Substitutions in a minibinder against the TATA-box-binding protein

The target is an archaeal TATA-box-binding protein: MLKIDIQNIVATSTLAEKLDLDVIAKSLDKVEYEPEQFPGLVYRLKKPKTTILLFRSGKANCTGAKTTDEVEDAFNLVLRELKNIGINVVEKPDIIIQNIVAISDLGVEFNLNEVAVGLGLDKVEYEPEQFPGLVYKFNNPSVAFLIFGSGKIVCAGAKKIDDLSKAVDRLIAELSSLGLLY

The starting binder is: SVGFAKFLGRVFSVMEEHGIDDLPEAIDIADAVAILEEREEKFQFLKKWLEKNNIDLSDDKINELLDLLN

Predicted structure:
């Protein structure tokens, strides 16, 4: 069974109807807010190791989590910190998982032309003059693969971790059946 | 999505051309850009990240990358 390395989970939540980012930047030490360069306030967490972006609209993004528990922990920590400084925020975050990205190393090198033909030229996008990887759309579950000649693959677009595992297993089975894996 | 996979691949290729062979970092920046709601936010965030990494891309090239997400 091939190891799948969850690289990143990104999620969103609405934490308030609005946020005064200037107040937050003055009240918290560990934030970056340079609105002339970027309109969001950057809150870097150590546990879990994640980044939360806060916007005036009350919306927030979480990036860098490797588990869904880490996503929930990150939003809850930021909500607690905002409450502690007197900001009016929601009681519980309404979290939406937007993307889960994983890397796997198949341990073999590919001829990407052979992969493209084998998977079906109508199902892949392979333009080596633009970049050295092959893009393969997978329909069940709905994800996209980026396949490199080195044997590394990226699986992206899943909203559930189980879908990543299922998709990677099916890709491996397909490549094997085509004689593209030893 | 296919658009995200293309964007990621092109960002990684740009990074490799500048001596940065770090696929996890390419994934992190591609995700961080893609989740932003506004095109101008995506542009500002990506441009700032590129400058921080000493990657000098024209505004036109940055916009070409972002078009892949559509």
């Amino acid at each position: 069974m091939l190891k799948i390395d969850i690289q990143n989970i990104v999620a969103t939540s609405t934490l308030a109807e609005k946020l005064d980012l200037d107040v937050i930047a003055k009240s918290l030490d560990k934030v970056e807010y340079e609105p002339e360069q970027f309109p969001g306030l950057v809150y870097r967490l150590k546990k879990p190791k994640t980044t939360i972006l806060l916007f005036r609209s009350g919306k927030a993004n979480c990036t860098g989590a490797k588990t869904t528990d880490e996503v929930e922990d990150a939003f809850n920590l930021v909500l607690r910190e905002l409450k502690n400084i007197g900001i009016n925020v929601v009681e519980k975050p309404d979290i939406i998982i937007q993307n889960i990205v994983a890397i796997s190393d198949l341990g073999v090198e590919f001829n990407l032309n052979e992969v493209a033909v084998g998977l079906g030229l109508d199902k892949v996008e392979y333009e080596p003059e633009q970049f050295p990887g092959l893009v393969y759309k997978f329909n069940n579950p709905s994800v996209a693969f980026l396949i490199f000649g080195s044997g590394k693959i990226v699986c992206a677009g899943a909203k559930k971790i189980d879908d990543l595992s299922k998709a990677v297993d099916r890709l491996i089975a397909e490549l094997s059946s085509l004689g593209l894996l030893y | 999505s296919v658009g995200f996979a293309k964007f990621l691949g092109r960002v990684f290729s740009v990074m490799e051309e500048h001596g940065i062979d770090d696929l996890p970092e390419a994934i992190d920046i591609a995700d961080a850009v893609a989740i932003l709601e506004e095109r101008e936010e995506k542009f500002q965030f990506l441009k700032k990240w590129l400058e921080k990494n000493n990657i000098d891309l024209s505004d036109d090239k940055i916009n070409e990358l972002l078009d892949l997400l559509n």

All structures and binding changes described here are computed predictions, not laboratory measurements.

Q: Round 1 changes F to M at position 45, in the binder's third helix, where the ring rests against target F38. What happens to predicted affinity?

A: It falls sharply, and the starting design remains the running best. The variant cannot be placed reliably on the target, so its contacts are unknown. A flexible methionine may be a poor replacement for ring-to-ring packing.

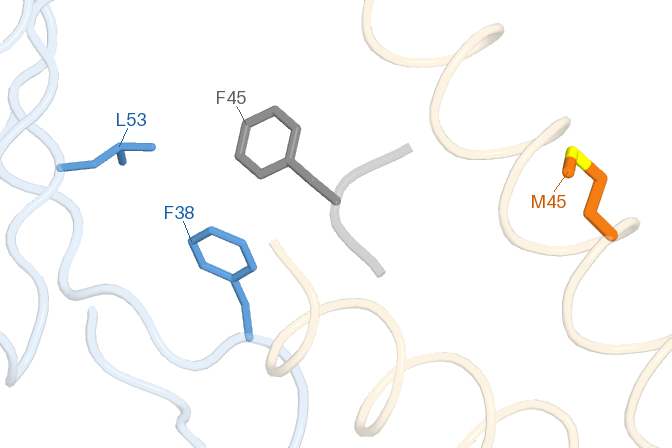
F to M at position 45, overlaid on the earlier pose, with the old side chain gray, the new one orange and target F38 and L53 blue. Here and below, any dashes link polar atoms that lie close in one sampled model; the text follows the consensus of the predictions, so the two can differ.

Q: Round 2 changes A to E at position 32, in the binder's second helix. The alanine only grazes target T63. How does glutamate fare?

A: Computed binding goes up, and E32 joins the running best. The glutamate lies against target T63, probably because its longer side chain spans a gap that a methyl group cannot.

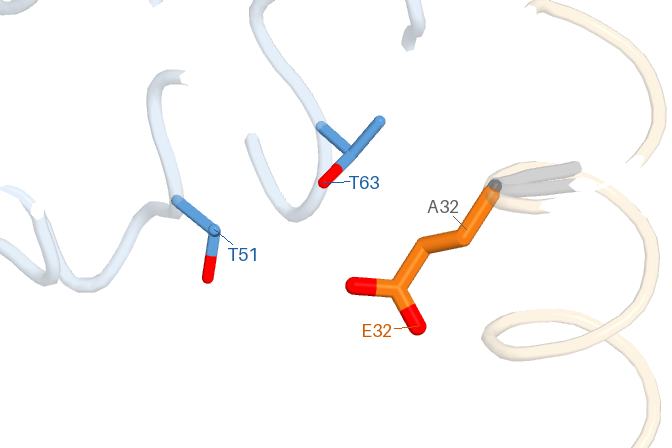
A to E at position 32, with target T51 and T63.

Q: Round 3 changes A to I at position 5, in the binder's first helix, where alanine touches target V135. What does the larger side chain do?

A: Predicted affinity is about the same, so A5 stays. Isoleucine keeps target V135 and reaches A144, F145, L146 and A156, but binder L8 loses target L146. The gain and loss may cancel.

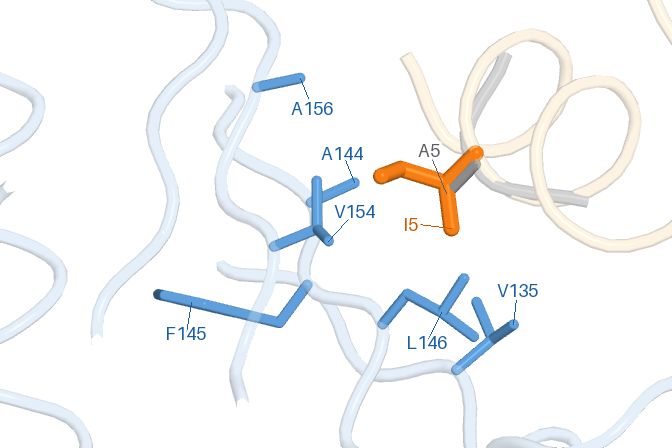
A to I at position 5, with target V135, A144, L146 and A156.

Q: Round 4 pairs G to A at position 9 with F to V at position 43. Binder G9 brushes target F131 and L146, while binder F43 makes no lasting target contact. How does the pair compare?

A: It is a better predicted binder, and both substitutions are carried forward. Binder A9 nestles against target F131, P132 and L146, while V43 stays off the interface. Binder V2 and K6 gain target V135 and F131 respectively, binder R10 trades packing on target Q130 for a hydrogen bond to its backbone, and binder S13 loses F131. The added methyl plausibly fills a hydrophobic hollow and steadies the first helix, though neither substitution is tested alone.

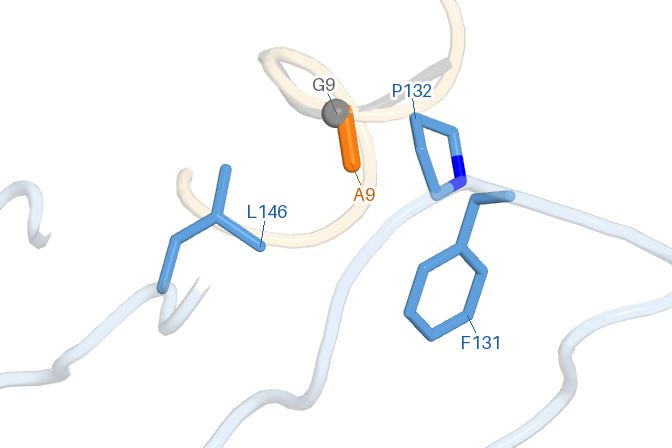
G to A at position 9, with target F131, P132 and L146.

Q: Round 5 changes K to R at position 6 and K to I at position 48. Binder K6 forms a salt bridge with target E125 and leans on F131; binder K48 skims target E34 and Q37. Does computed binding move?

A: Hardly, and neither is kept. Binder R6 preserves the salt bridge without the packing, I48 meets target Q37, and binder V2 loses target V135. These exchanges seem to balance.

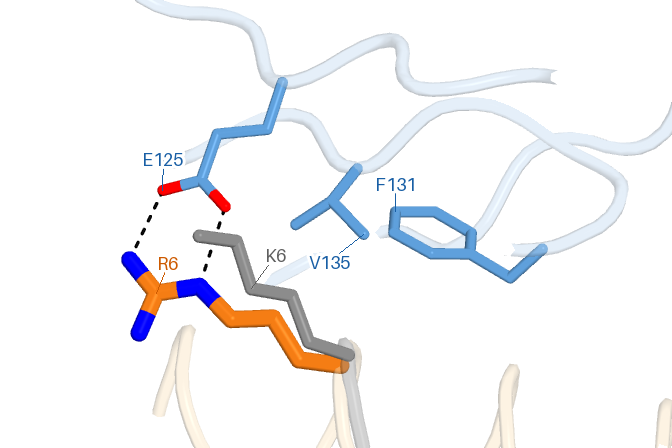
K to R at position 6, with target E125, F131 and V135.

Q: Round 6 changes K to E at position 52, a third-helix lysine with no stable target contact in the running best. What does reversing the charge do?

A: Predicted affinity holds roughly level, and K52 stays. Glutamate finds no partner either, suggesting that charge matters little here.

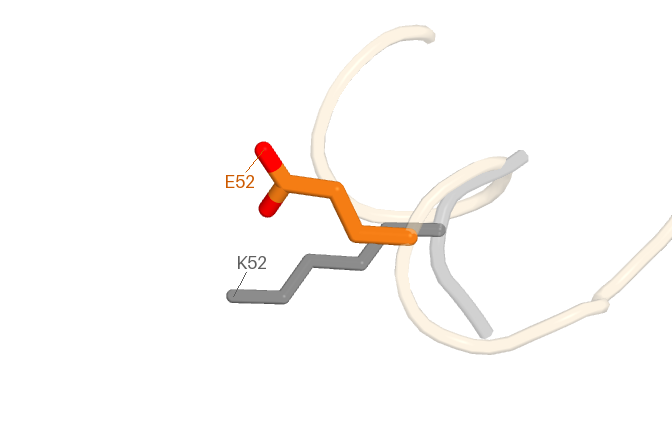
K to E at position 52, with no target residue near enough to draw.

Q: Round 7 changes A to W at position 9 and D to L at position 31. Binder A9 sits against target F131, P132 and L146; binder D31 hydrogen-bonds to target N8 and N99 and touches V10. What follows?

A: The variant scores far below the running best and is dropped. No dependable complex emerges. Tryptophan may overfill the hollow, leucine may sit badly beside the polar asparagines, or both.

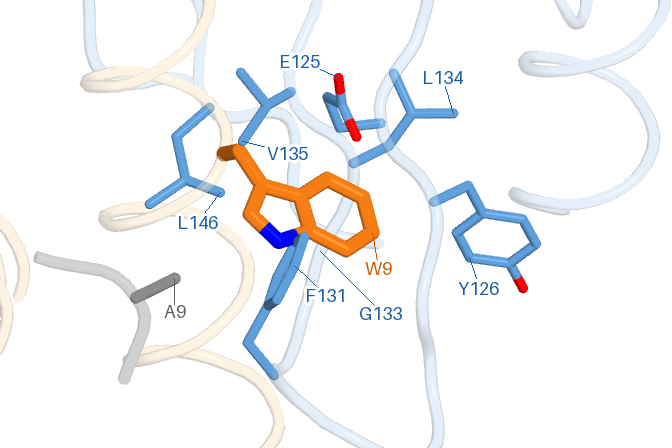
A to W at position 9, overlaid on the earlier pose, with target E125, F131, V135 and L146.

Q: Round 8 changes K to N at position 6 and I to N at position 35. Binder K6 engages target E125 and F131, and binder I35 lies across target V10, T12, N61 and Q98. How do the asparagines fare?

A: Computed binding goes down steeply, so neither is kept. Binder N6 has a hydrogen bond to target E125 in place of the salt bridge. Binder N35 keeps target V10 and makes a backbone hydrogen bond with N61, but loses T12 and Q98. First-helix contacts also rearrange. Lost charge pairing and lost hydrophobic packing could each contribute.

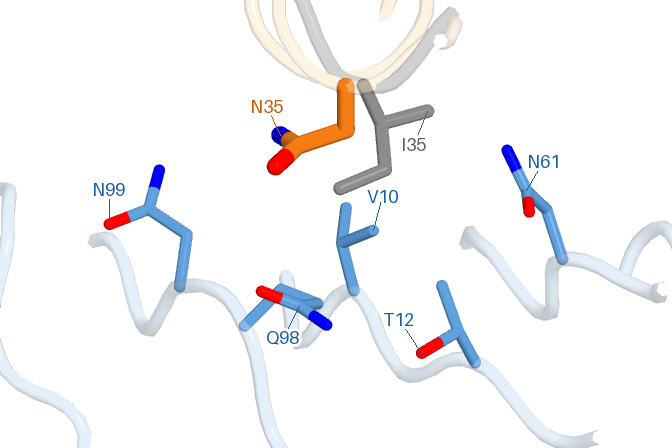
I to N at position 35, with target V10, T12, N61 and Q98.

Q: Round 9 repeats A to I at position 5, now with binder A9 a helical turn away. Binder A5 still touches target V135. What is the result in this setting?

A: Computed binding is again about level, and A5 stays. Isoleucine adds target A144, F145 and L146, while binder V2, L8 and S13 lose target V135, L146 and P132 respectively. The extra bulk appears to displace its neighbors.

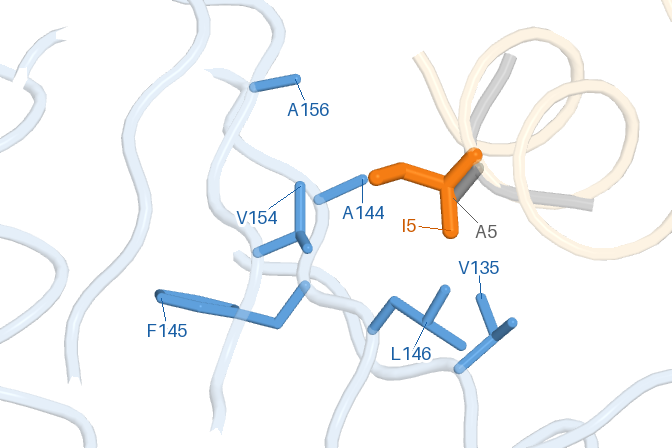
A to I at position 5, with target V135, A144, F145 and L146.

Q: Round 10 changes L to F at position 8 and L to P at position 36. Binder L8 contacts target L146 and V154, while binder L36, in a loop, contacts target F38 and F55. Where does this variant land?

A: It is a far poorer predicted binder, and both leucines stay. Its placement is too uncertain to show contacts. Phenylalanine might crowd the target's strands, and proline might distort the loop or cover the aromatic rings less well.

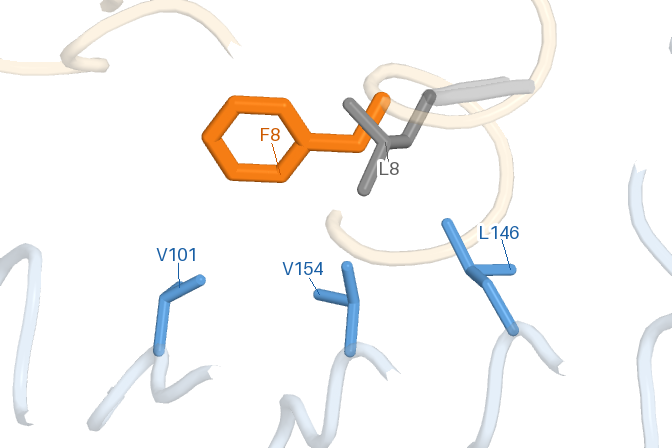
L to F at position 8, with target V101, L146 and V154.

Q: Round 11 changes D to S at position 28 and D to L at position 31. Binder D28 hydrogen-bonds to target Q7, and D31 to target N8 and N99. What happens when both aspartates are replaced?

A: Predicted affinity falls a long way, leaving the running best unchanged. There is no trustworthy bound structure. Binder L31 is shared with round 7, which casts suspicion on leucine at this polar site, but S28 could also be responsible.

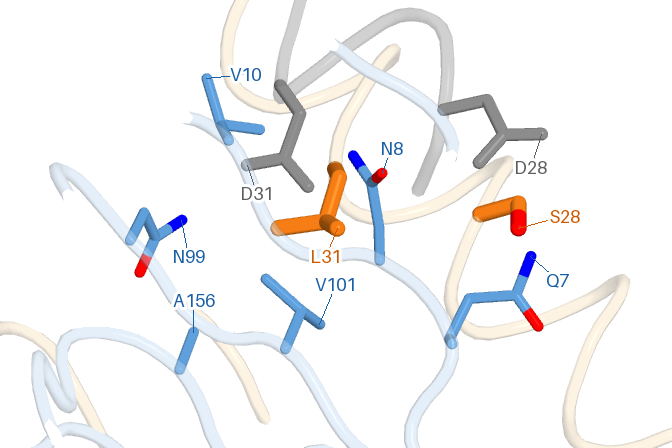
D to S at position 28 and D to L at position 31, overlaid on the earlier pose, with target Q7, N8 and N99.

Q: Round 12 changes V to Q at position 2 and K to W at position 6. Binder V2 touches target E125, V135 and K137, and binder K6 pairs with that same E125. What is the effect?

A: The variant is predicted to bind more weakly and is set aside. Binder Q2 scarcely reaches the target. Binder W6 hydrogen-bonds to target E125 and touches E127 and V135, but the salt bridge is gone, and binder L8, R10 and S13 lose contacts. The first helix probably sits less snugly.

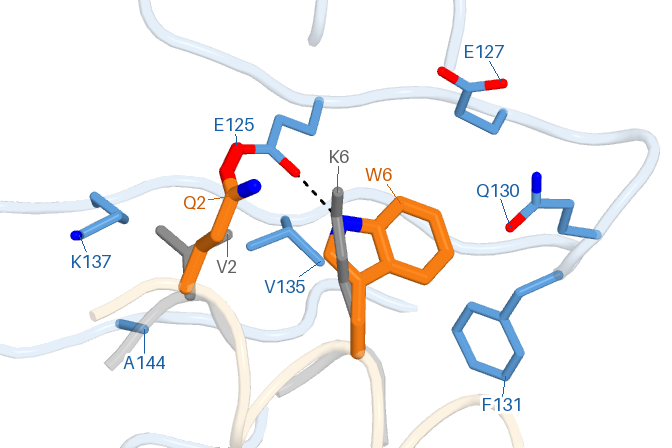
V to Q at position 2 and K to W at position 6, with target E125, E127, V135 and K137.

Q: Round 13 changes E to Q at position 16 and D to S at position 31. Binder E16 has no persistent target contact, while D31 bonds to target N8 and N99. How does predicted affinity respond?

A: It rises, and both substitutions enter the running best. Binder Q16 stays off the interface, S31 only brushes target N8, V10 and V101, and binder D28 gains a hydrogen bond to N8. The contacts do not fully explain the gain. A small polar serine may avoid the cost of burying a charge, though the removal of charge at position 16 could also count.

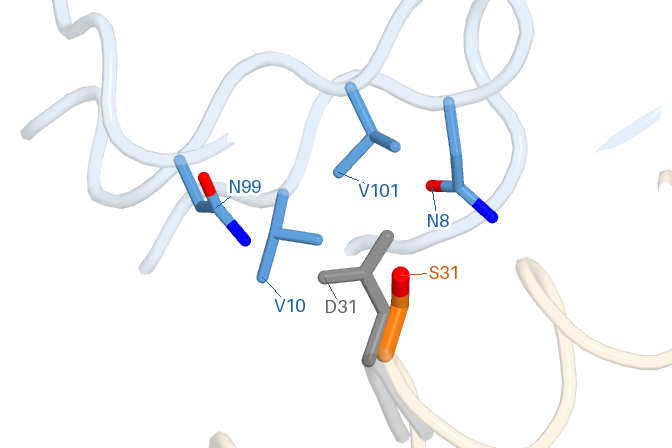
D to S at position 31, with target N8, V10, N99 and V101.

Q: Round 14 changes K to R at position 6 and I to V at position 35. Binder K6 meets target E125 and F131, and binder I35 covers target V10, T12, N61 and Q98. What is the outcome?

A: The variant scores about level with the running best and is not adopted. Binder R6 retains the salt bridge, V35 gives up only target T12, and binder K48 gains a salt bridge with target E34. Preserving charge and hydrophobic character seems sufficient.

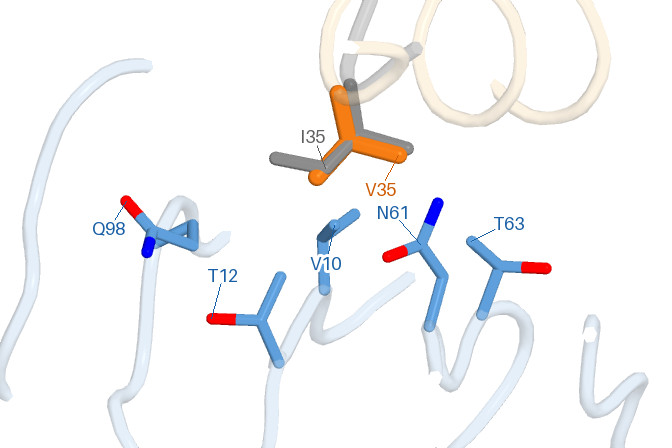
I to V at position 35, with target V10, T12, N61 and Q98.

Q: Round 15 combines I to V at position 35 with Q to S at position 44. Binder I35 has the same partners as before, and binder Q44 rests on target Q37 and F38. What do the shorter side chains do?

A: Computed binding is essentially unchanged, and neither is kept. Binder V35 again loses target T12, and S44 only grazes target Q37 and F38, so the lost packing appears dispensable.

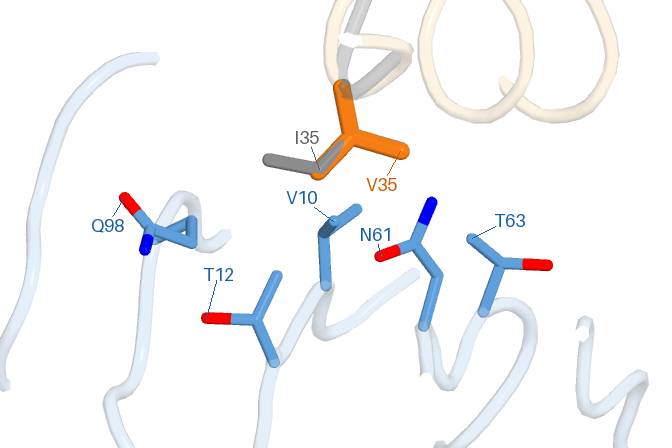
I to V at position 35, with target V10, T12, T63 and Q98.

The overall best is the round 13 design, a far better predicted binder than the start. It carries A9, Q16, S31, E32 and V43: SVGFAKFLARVFSVMQEHGIDDLPEAIDIASEVAILEEREEKVQFLKKWLEKNNIDLSDDKINELLDLLN

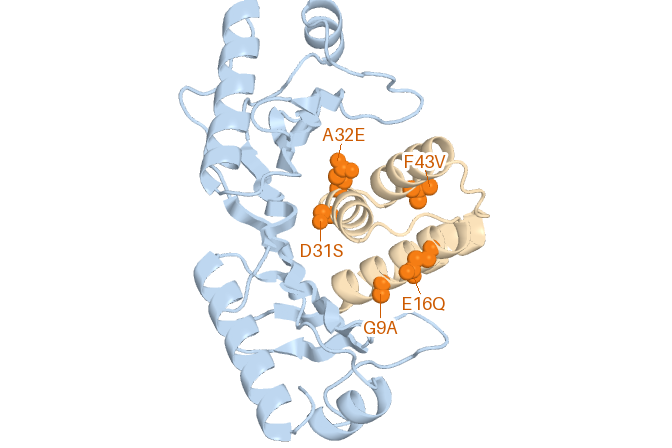
The final complex, with the target pale blue, the binder pale orange and the substituted side chains as orange spheres.

The predictions favor hydrophobic side chains across the target's strands: binder F4, L8, F12, L23 and I27 over target V101, I103, L146, F148 and V154, and isoleucine or valine at position 35 over target V10. Binder L36 and an aromatic F45 cover target F38. Around these, the favored designs have valine at binder position 2, a positive charge at 6 for target E125, alanine at 9, aspartate at 28 and a small polar residue at 31 near target N8, and glutamate at 32 against target T63.

The predictions disfavor methionine at binder position 45 and give no reward for isoleucine at 5. On the less certain evidence of paired substitutions, they also advise against glutamine at 2, asparagine or tryptophan at 6, aromatic bulk at 8 or 9, serine at 28, leucine at 31, asparagine at 35 and proline at 36.